The target was malonate decarboxylase holo-[acyl-carrier-protein] synthase from Burkholderia.

Target sequence: MSSRAPAADAPLVRHTLVRVRAQAWPALLAAHGGIGTLPFVRDWAARGWPLIVRRRSPCDAGVPLGLPLPPSAGKRRVALAAAREQIDSACALPTLADVGRQAPPAWRPTLARLRALADAHRVDCRVFGSLAWQTLTGLRYLSDESDLDVLLMPCGASSSASLFRFSSSFASSFASVSVSPSSPSVSIPQSSRAWPVPALAGASSSAAVTGAEASAPMTAQMEASASRLSRRSGSSSMPSRRDAIAPFLAALAEIDADAPMRIDGELLCADGAGVNWRELHAGGRAVAMKTATGVELVAPRTFLEAWR

Starting minibinder: GLTLEQWEILLEYYENNKDNPDLVKEVFYAQVGIKVENKELDEMKQYIKANIEALKKEEEGLQ

Predicted complex (target, then binder):
Amino acid sequence: MSSRAPAADAPLVRHTLVRVRAQAWPALLAAHGGIGTLPFVRDWAARGWPLIVRRRSPCDAGVPLGLPLPPSAGKRRVALAAAREQIDSACALPTLADVGRQAPPAWRPTLARLRALADAHRVDCRVFGSLAWQTLTGLRYLSDESDLDVLLMPCGASSSASLFRFSSSFASSFASVSVSPSSPSVSIPQSSRAWPVPALAGASSSAAVTGAEASAPMTAQMEASASRLSRRSGSSSMPSRRDAIAPFLAALAEIDADAPMRIDGELLCADGAGVNWRELHAGGRAVAMKTATGVELVAPRTFLEAWR
Amino acid sequence: GLTLEQWEILLEYYENNKDNPDLVKEVFYAQVGIKVENKELDEMKQYIKANIEALKKEEEGLQ
């Protein structure tokens, strides 16, 4: 794993691995009372194990960090925030090559096929989730039910600063994006809530819906798919990268079908927006695009125009 | 408010992504503005269907 000197002026973006200074760790734990009693946490920094930058919550005072505990410790995700001065170094998530020796033998042919596919299409493929943390710590994270979790980014974006911005959906995926443990059995008998009256054309549904301030100000998400964010560049050599994505997804689907595990991959465009590869491959009318500000349903074409 | 097509797309999204309830709830909140708990996912589905039905009846009544 390569490590980068701490960025003095550059923001630490989601999915960056960081190491906290060992001498700062006790104070950091004290500021986040109770986490020091969790397995592995007290010695985490002294062992040289990294944390991962996560999506910022409103209450975070500093760089938002996550520490995923292994299944033996209950598979908890520890959240904390650190001052920049407390961070010693930063590096990117491991590559497919970095994780190869830590993967189960049965996974290795799939990893090799995925690496070859990524190279052939000039896709930067990074590993996160259980295999990444097993590689980073040496602790057992993988189970028989583990997914292979990957980020898929265009390689040719070295001149783009947007490589430092990733989809917000991956911040919530410290343990497992696709396998969030549901708690179905404890549901109380169906406690009804008052649902707003279904909207009628001509009857103003927006006025009758109480919609807290959080009720969507964006009703035309499909039309607003042209994300007004950073995409004001005038011209580009369109549509070369977008045209190549269908062969990539088809080949990824073949690898996934033959794989001994589920491949859970998210395509990240240069502006940091992300969509799950399965949604793009399925060909539905809309995909969930995750951004730093939330989730939007967009037409697949809108996302693919940004993925380059 | 969402159009008939937008409600239909939302139902399709729910049906195609049942195995990811956290994402489905996040999408629903973004589109509709209603926070939903996991125990309410069936009610959410029925609410989406009710809006589709209501808007279809409106279109038929205008014929």

All structures and binding effects here were computed rather than measured, and would need confirming by experiment.

The first candidate, Gln31Phe, was predicted to grip the target more loosely than the starting design. Gln31, in the binder's second helix, had rested against the target's Leu297, and with phenylalanine there the binder could not be placed reliably. The rigid ring may have been too bulky for the space. The starting sequence remained the working design.

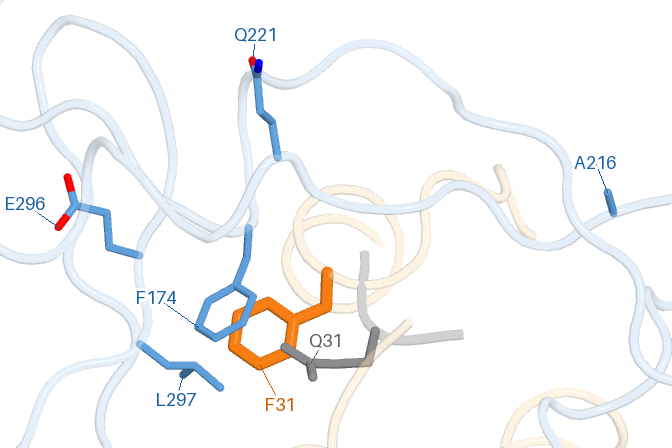
Gln31Phe near the target's Phe174 and Leu297, with the old side chain in gray, the new one in orange and target residues in blue. Here and below, any dashes link polar atoms that lie close in one sampled model; the text counts only contacts that most of the models share.

The takeaway for Gln6Glu was that predicted binding held about steady. Neither side chain at this first-helix position kept a lasting contact with the target. The binder shifted its pose, but the added negative charge apparently found no partner, and the edit was not kept.

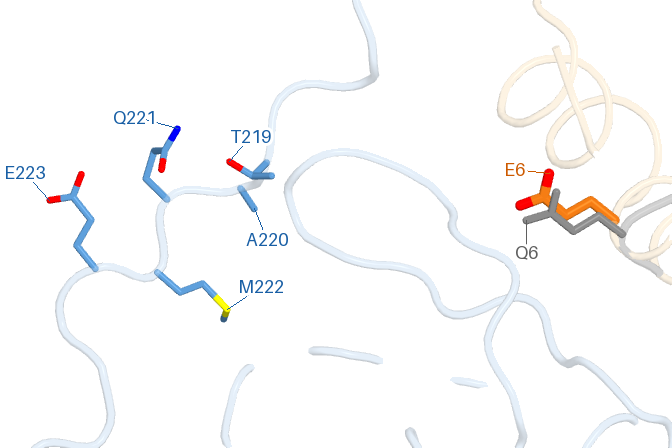
Gln6Glu beside the target's Thr219 through Glu223.

Ala30Leu read as a loss for predicted binding and was dropped. The small methyl group of Ala30, in the second helix, had sat against the target's Val295, whereas leucine left no convincing bound arrangement. The helix probably approached the target too closely there to fit a longer side chain.

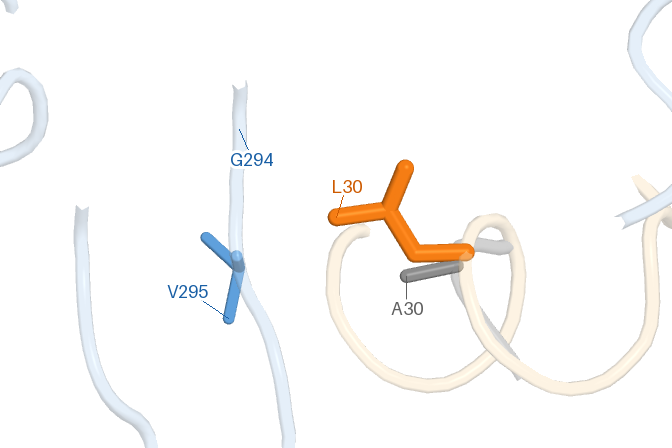
Ala30Leu laid onto the earlier design's pose, by the target's Gly294 and Val295.

Set against the working design, Tyr29Phe was modelled as a roughly equivalent binder. Tyr29, in the second helix, had only grazed the target's Ala216, and phenylalanine made no consistent contact. The tyrosine hydroxyl seemed to contribute little, and the working design stayed as it was.

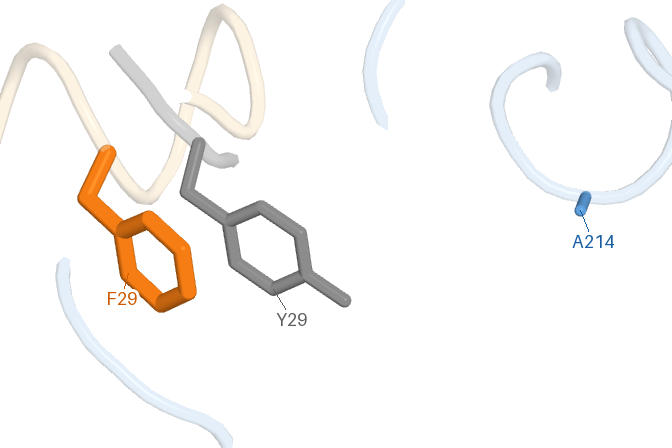
Tyr29Phe with the target's Ala214.

The Tyr47Val candidate was a weaker predicted binder than the working design. From the third helix, Tyr47 had lain against the target's Trp195, Pro196 and Pro198 and hydrogen-bonded to the backbone of Pro196. With valine, no trustworthy pose emerged. Aromatic rings pack well against proline and tryptophan, and a short side chain without a hydroxyl probably replaced neither that surface nor the bond. Tyrosine stayed.

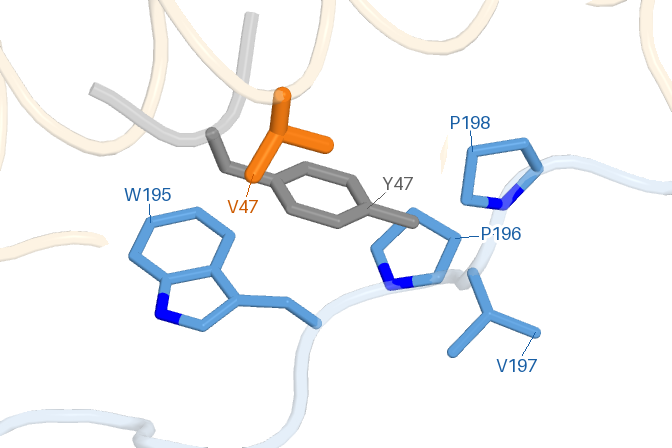
Tyr47Val against the target's Trp195 through Pro198.

If tested, Glu43Gly was expected to come out about level with the working design. Glu43, in the third helix, had leaned on the target's Trp195, which glycine only brushed. The binder's Tyr47 lost its hydrogen bond to the target's Pro196, while its Gln31 gained contact with the target's Met222. These changes may have offset each other, and the edit was not carried forward.

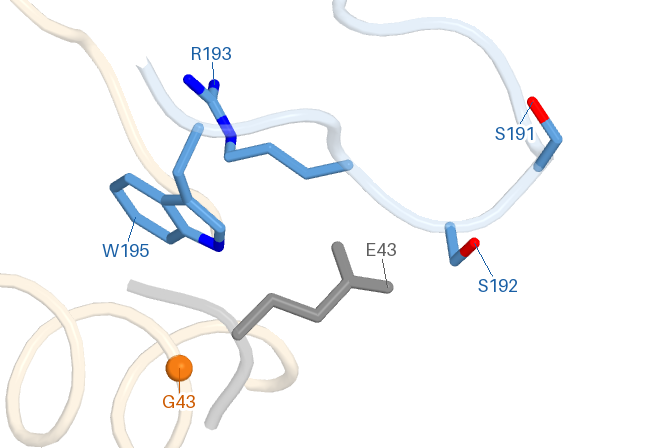
Glu43Gly near the target's Ser191, Ser192, Arg193 and Trp195.

With Gln6Tyr + Asn51Leu, the modelled grip was looser than before. Gln6 had lacked a regular partner, but Asn51, in the third helix, had touched the target's Pro198 and hydrogen-bonded to the backbone of its Ala199. The candidate had no dependable placement and was discarded. Leucine's side chain could not make that bond, a plausible cause, though the new tyrosine could also have been responsible.

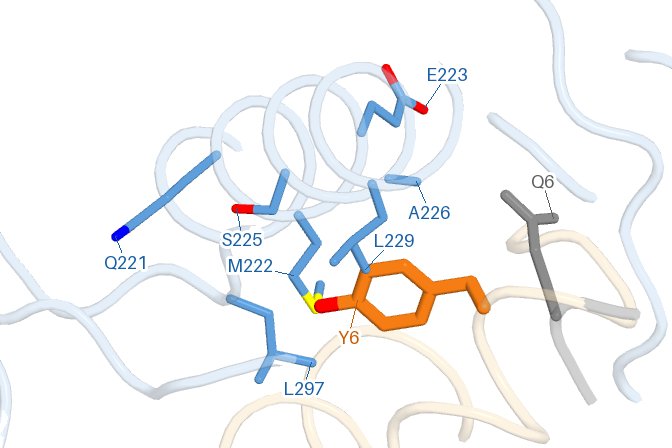
Gln6Tyr among the target's Gln221, Met222, Ser225 and Leu229.

For Tyr29Leu, the upshot was little change in computed binding. The faint contact with the target's Ala216 disappeared and the pose moved, with leucine finding no stable partner. Together with the phenylalanine result, this suggested that binder position 29 needed neither a hydroxyl nor a ring. The edit was left out.

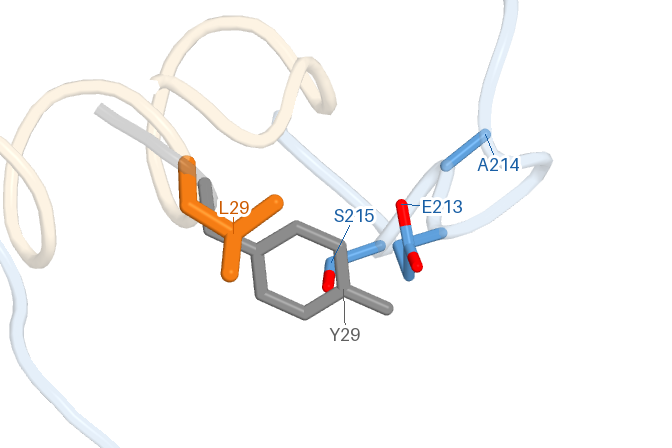
Tyr29Leu alongside the target's Glu213, Ala214 and Ser215.

Leu23Phe + Ile34Leu amounted to a predicted loss for binding and was set aside. Leu23, in the second helix, had met the target's Ala288, and Ile34, in the following loop, had nestled against the target's Trp195 and Pro196. Afterward the binder's position was uncertain. Both replacements were still hydrophobic, so shape was the likelier problem, but neither could be singled out.

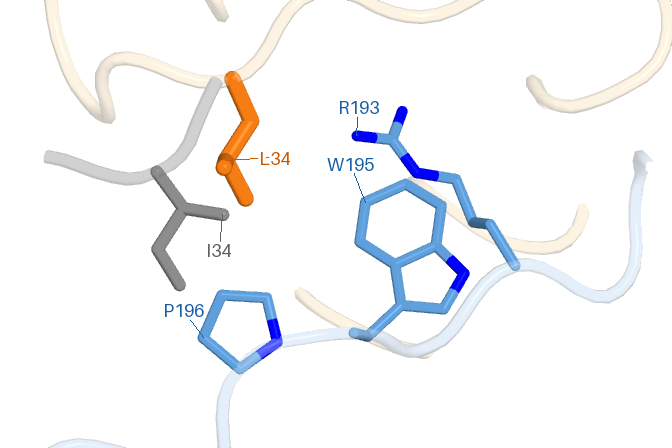
Ile34Leu next to the target's Arg193, Trp195 and Pro196.

Compared with the working design, Asp42Glu + Glu58Gln was predicted to bind more strongly. Both edits lay in the third helix, where position 42 had no persistent target contact before or after. As the pose shifted, position 58 moved from the target's Ala201 to its Leu200. A neutral amide may have suited that nonpolar stretch better than a charged carboxylate, although the edits were never separated. Both entered the working design.

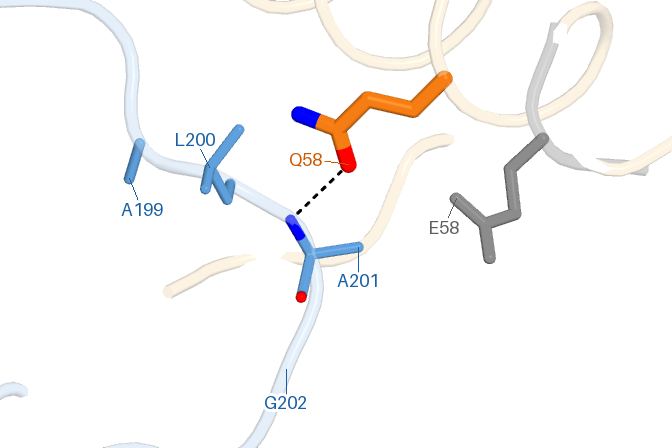
Glu58Gln by the target's Ala199 through Gly202.

The Gln31Val + Asn38Asp candidate was a stronger modelled binder than this new working design. Valine kept glutamine's contact with the target's Leu297, while position 38, in the third helix, had no regular partner either way. The binder repositioned: its Leu2 reached the target's Phe174, and its Glu12 and Glu43 gained hydrogen bonds to the backbone of the target's Arg285 and Ser192, respectively. A compact hydrophobic group perhaps fitted where phenylalanine had not, but the credit belonged to the pair, and both were kept.

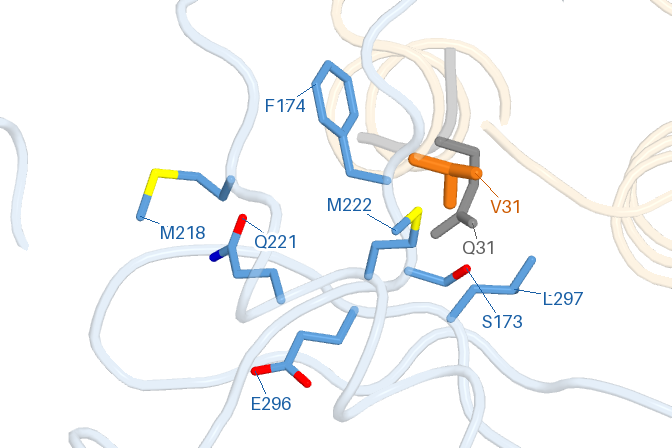
Gln31Val with the target's Phe174, Met222 and Leu297.

The verdict on Leu2Tyr + Val32Tyr was that predicted binding deteriorated sharply. Leu2, in the binder's opening loop, had rested on the target's Phe174, and Val32, in the second helix, had just skimmed the target's Val177. With two tyrosines, no credible pose remained. Either large, polar-tipped ring might have crowded this target loop, and neither was adopted.

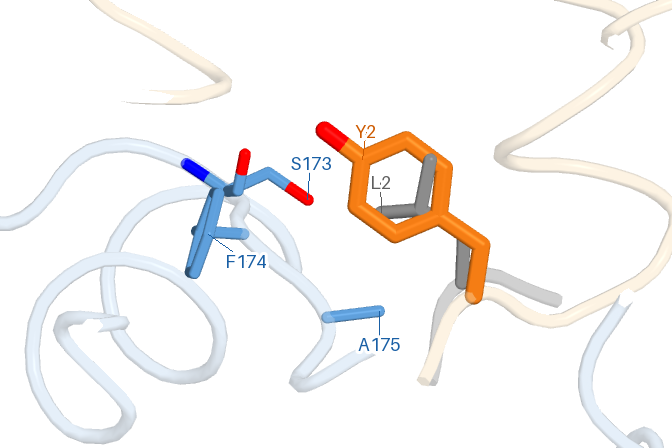
Leu2Tyr laid onto the earlier design's pose, near the target's Ser173, Phe174 and Ala175.

Glu26Asp + Glu53Phe was expected to fall far behind the working design. By then Glu26, in the second helix, formed a salt bridge with the target's Arg55 and lay against its Val295. Aspartate held neither contact, and position 53, in the third helix, engaged nothing steadily in either form. The pose changed, separating the binder's Leu2 and Glu43 from the target's Phe174 and Ser191 and breaking the hydrogen bond from its Glu12 to the target's Arg285. Aspartate, one carbon shorter, probably lacked the reach, though the phenylalanine may have contributed. The pair was rejected.

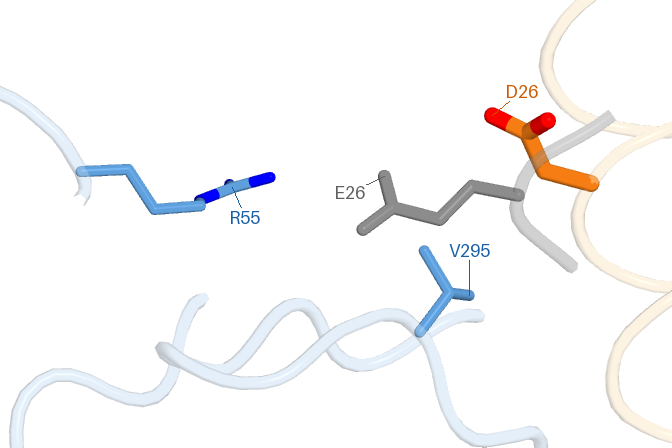
Glu26Asp facing the target's Arg55 and Val295.

Tyr14Val tightened the predicted grip on the target. Neither tyrosine nor valine at this first-helix position made sustained contact with the target, so the contacts did not explain the gain. The edit joined the working design.

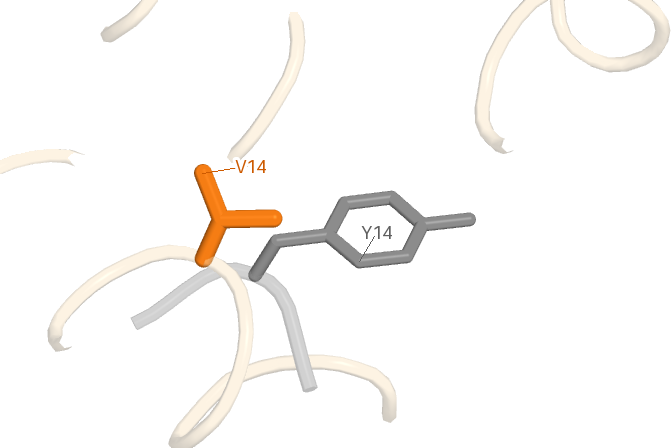
Tyr14Val, with no target residue close enough to be drawn.

For Gln6Glu + Val31Ala, the takeaway was weaker computed binding. In the working design, Gln6 and Val31 both now touched the target's Phe174, and Val31 also met its Leu297. Glutamate only grazed the target's Arg228, and alanine held no firm contact. The binder shifted, and its Glu12 lost the hydrogen bond to the target's Arg285 backbone. Alanine was plausibly too small, but Gln6Glu had been harmless only before position 6 had a partner, so either edit could have mattered. Neither was retained.

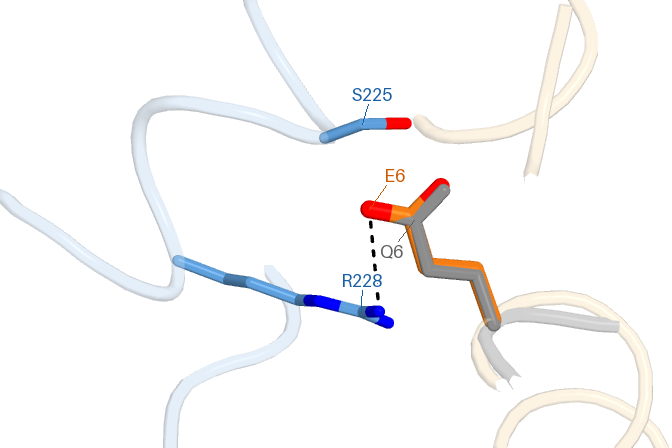
Gln6Glu, with the old binder laid onto the new pose, near the target's Ser225 and Arg228.

The best design overall carried Tyr14Val + Gln31Val + Asn38Asp + Asp42Glu + Glu58Gln. It was predicted to bind far better than the start, with a confidently modelled interface.

Final sequence: GLTLEQWEILLEYVENNKDNPDLVKEVFYAVVGIKVEDKELEEMKQYIKANIEALKKQEEGLQ

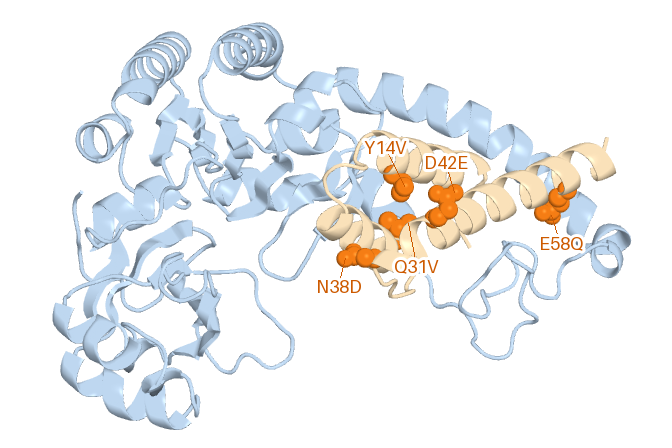
The whole final complex, with the target in pale blue, the binder in pale orange and side chains that differ from the start as orange spheres.

The predictions favored a binder that covered two patches of this target. Around the target's Phe174, Ala288, Val295 and Leu297, they favored closely sized hydrophobic side chains: the binder's Leu23, Val27 and Val31, with a small alanine at position 30. The binder's Gln6 and Ile9 added packing, and its Tyr13 supplied both a ring and a hydrogen bond to the target's Glu279. Long acidic side chains at binder positions 12 and 26 reached the target's Arg285 and Arg55.

Along the target loop bearing Trp195, Pro196 and Pro198, the predictions favored the binder's Tyr47, with its ring and hydroxyl, supported by nonpolar Phe28, Ile34 and Val36 and by Asn51. The binder's Glu40 paired with the target's Arg193, and its Glu43 added hydrogen bonds, although glycine had been tolerated there earlier.

They argued against extra bulk at binder positions 30 and 31 and against shrinking Tyr47. Less certainly, since these edits came in pairs, they also disfavored shortening Glu26 or Val31, replacing Asn51, reshaping Leu23 and Ile34, and putting tyrosines at positions 2 and 32.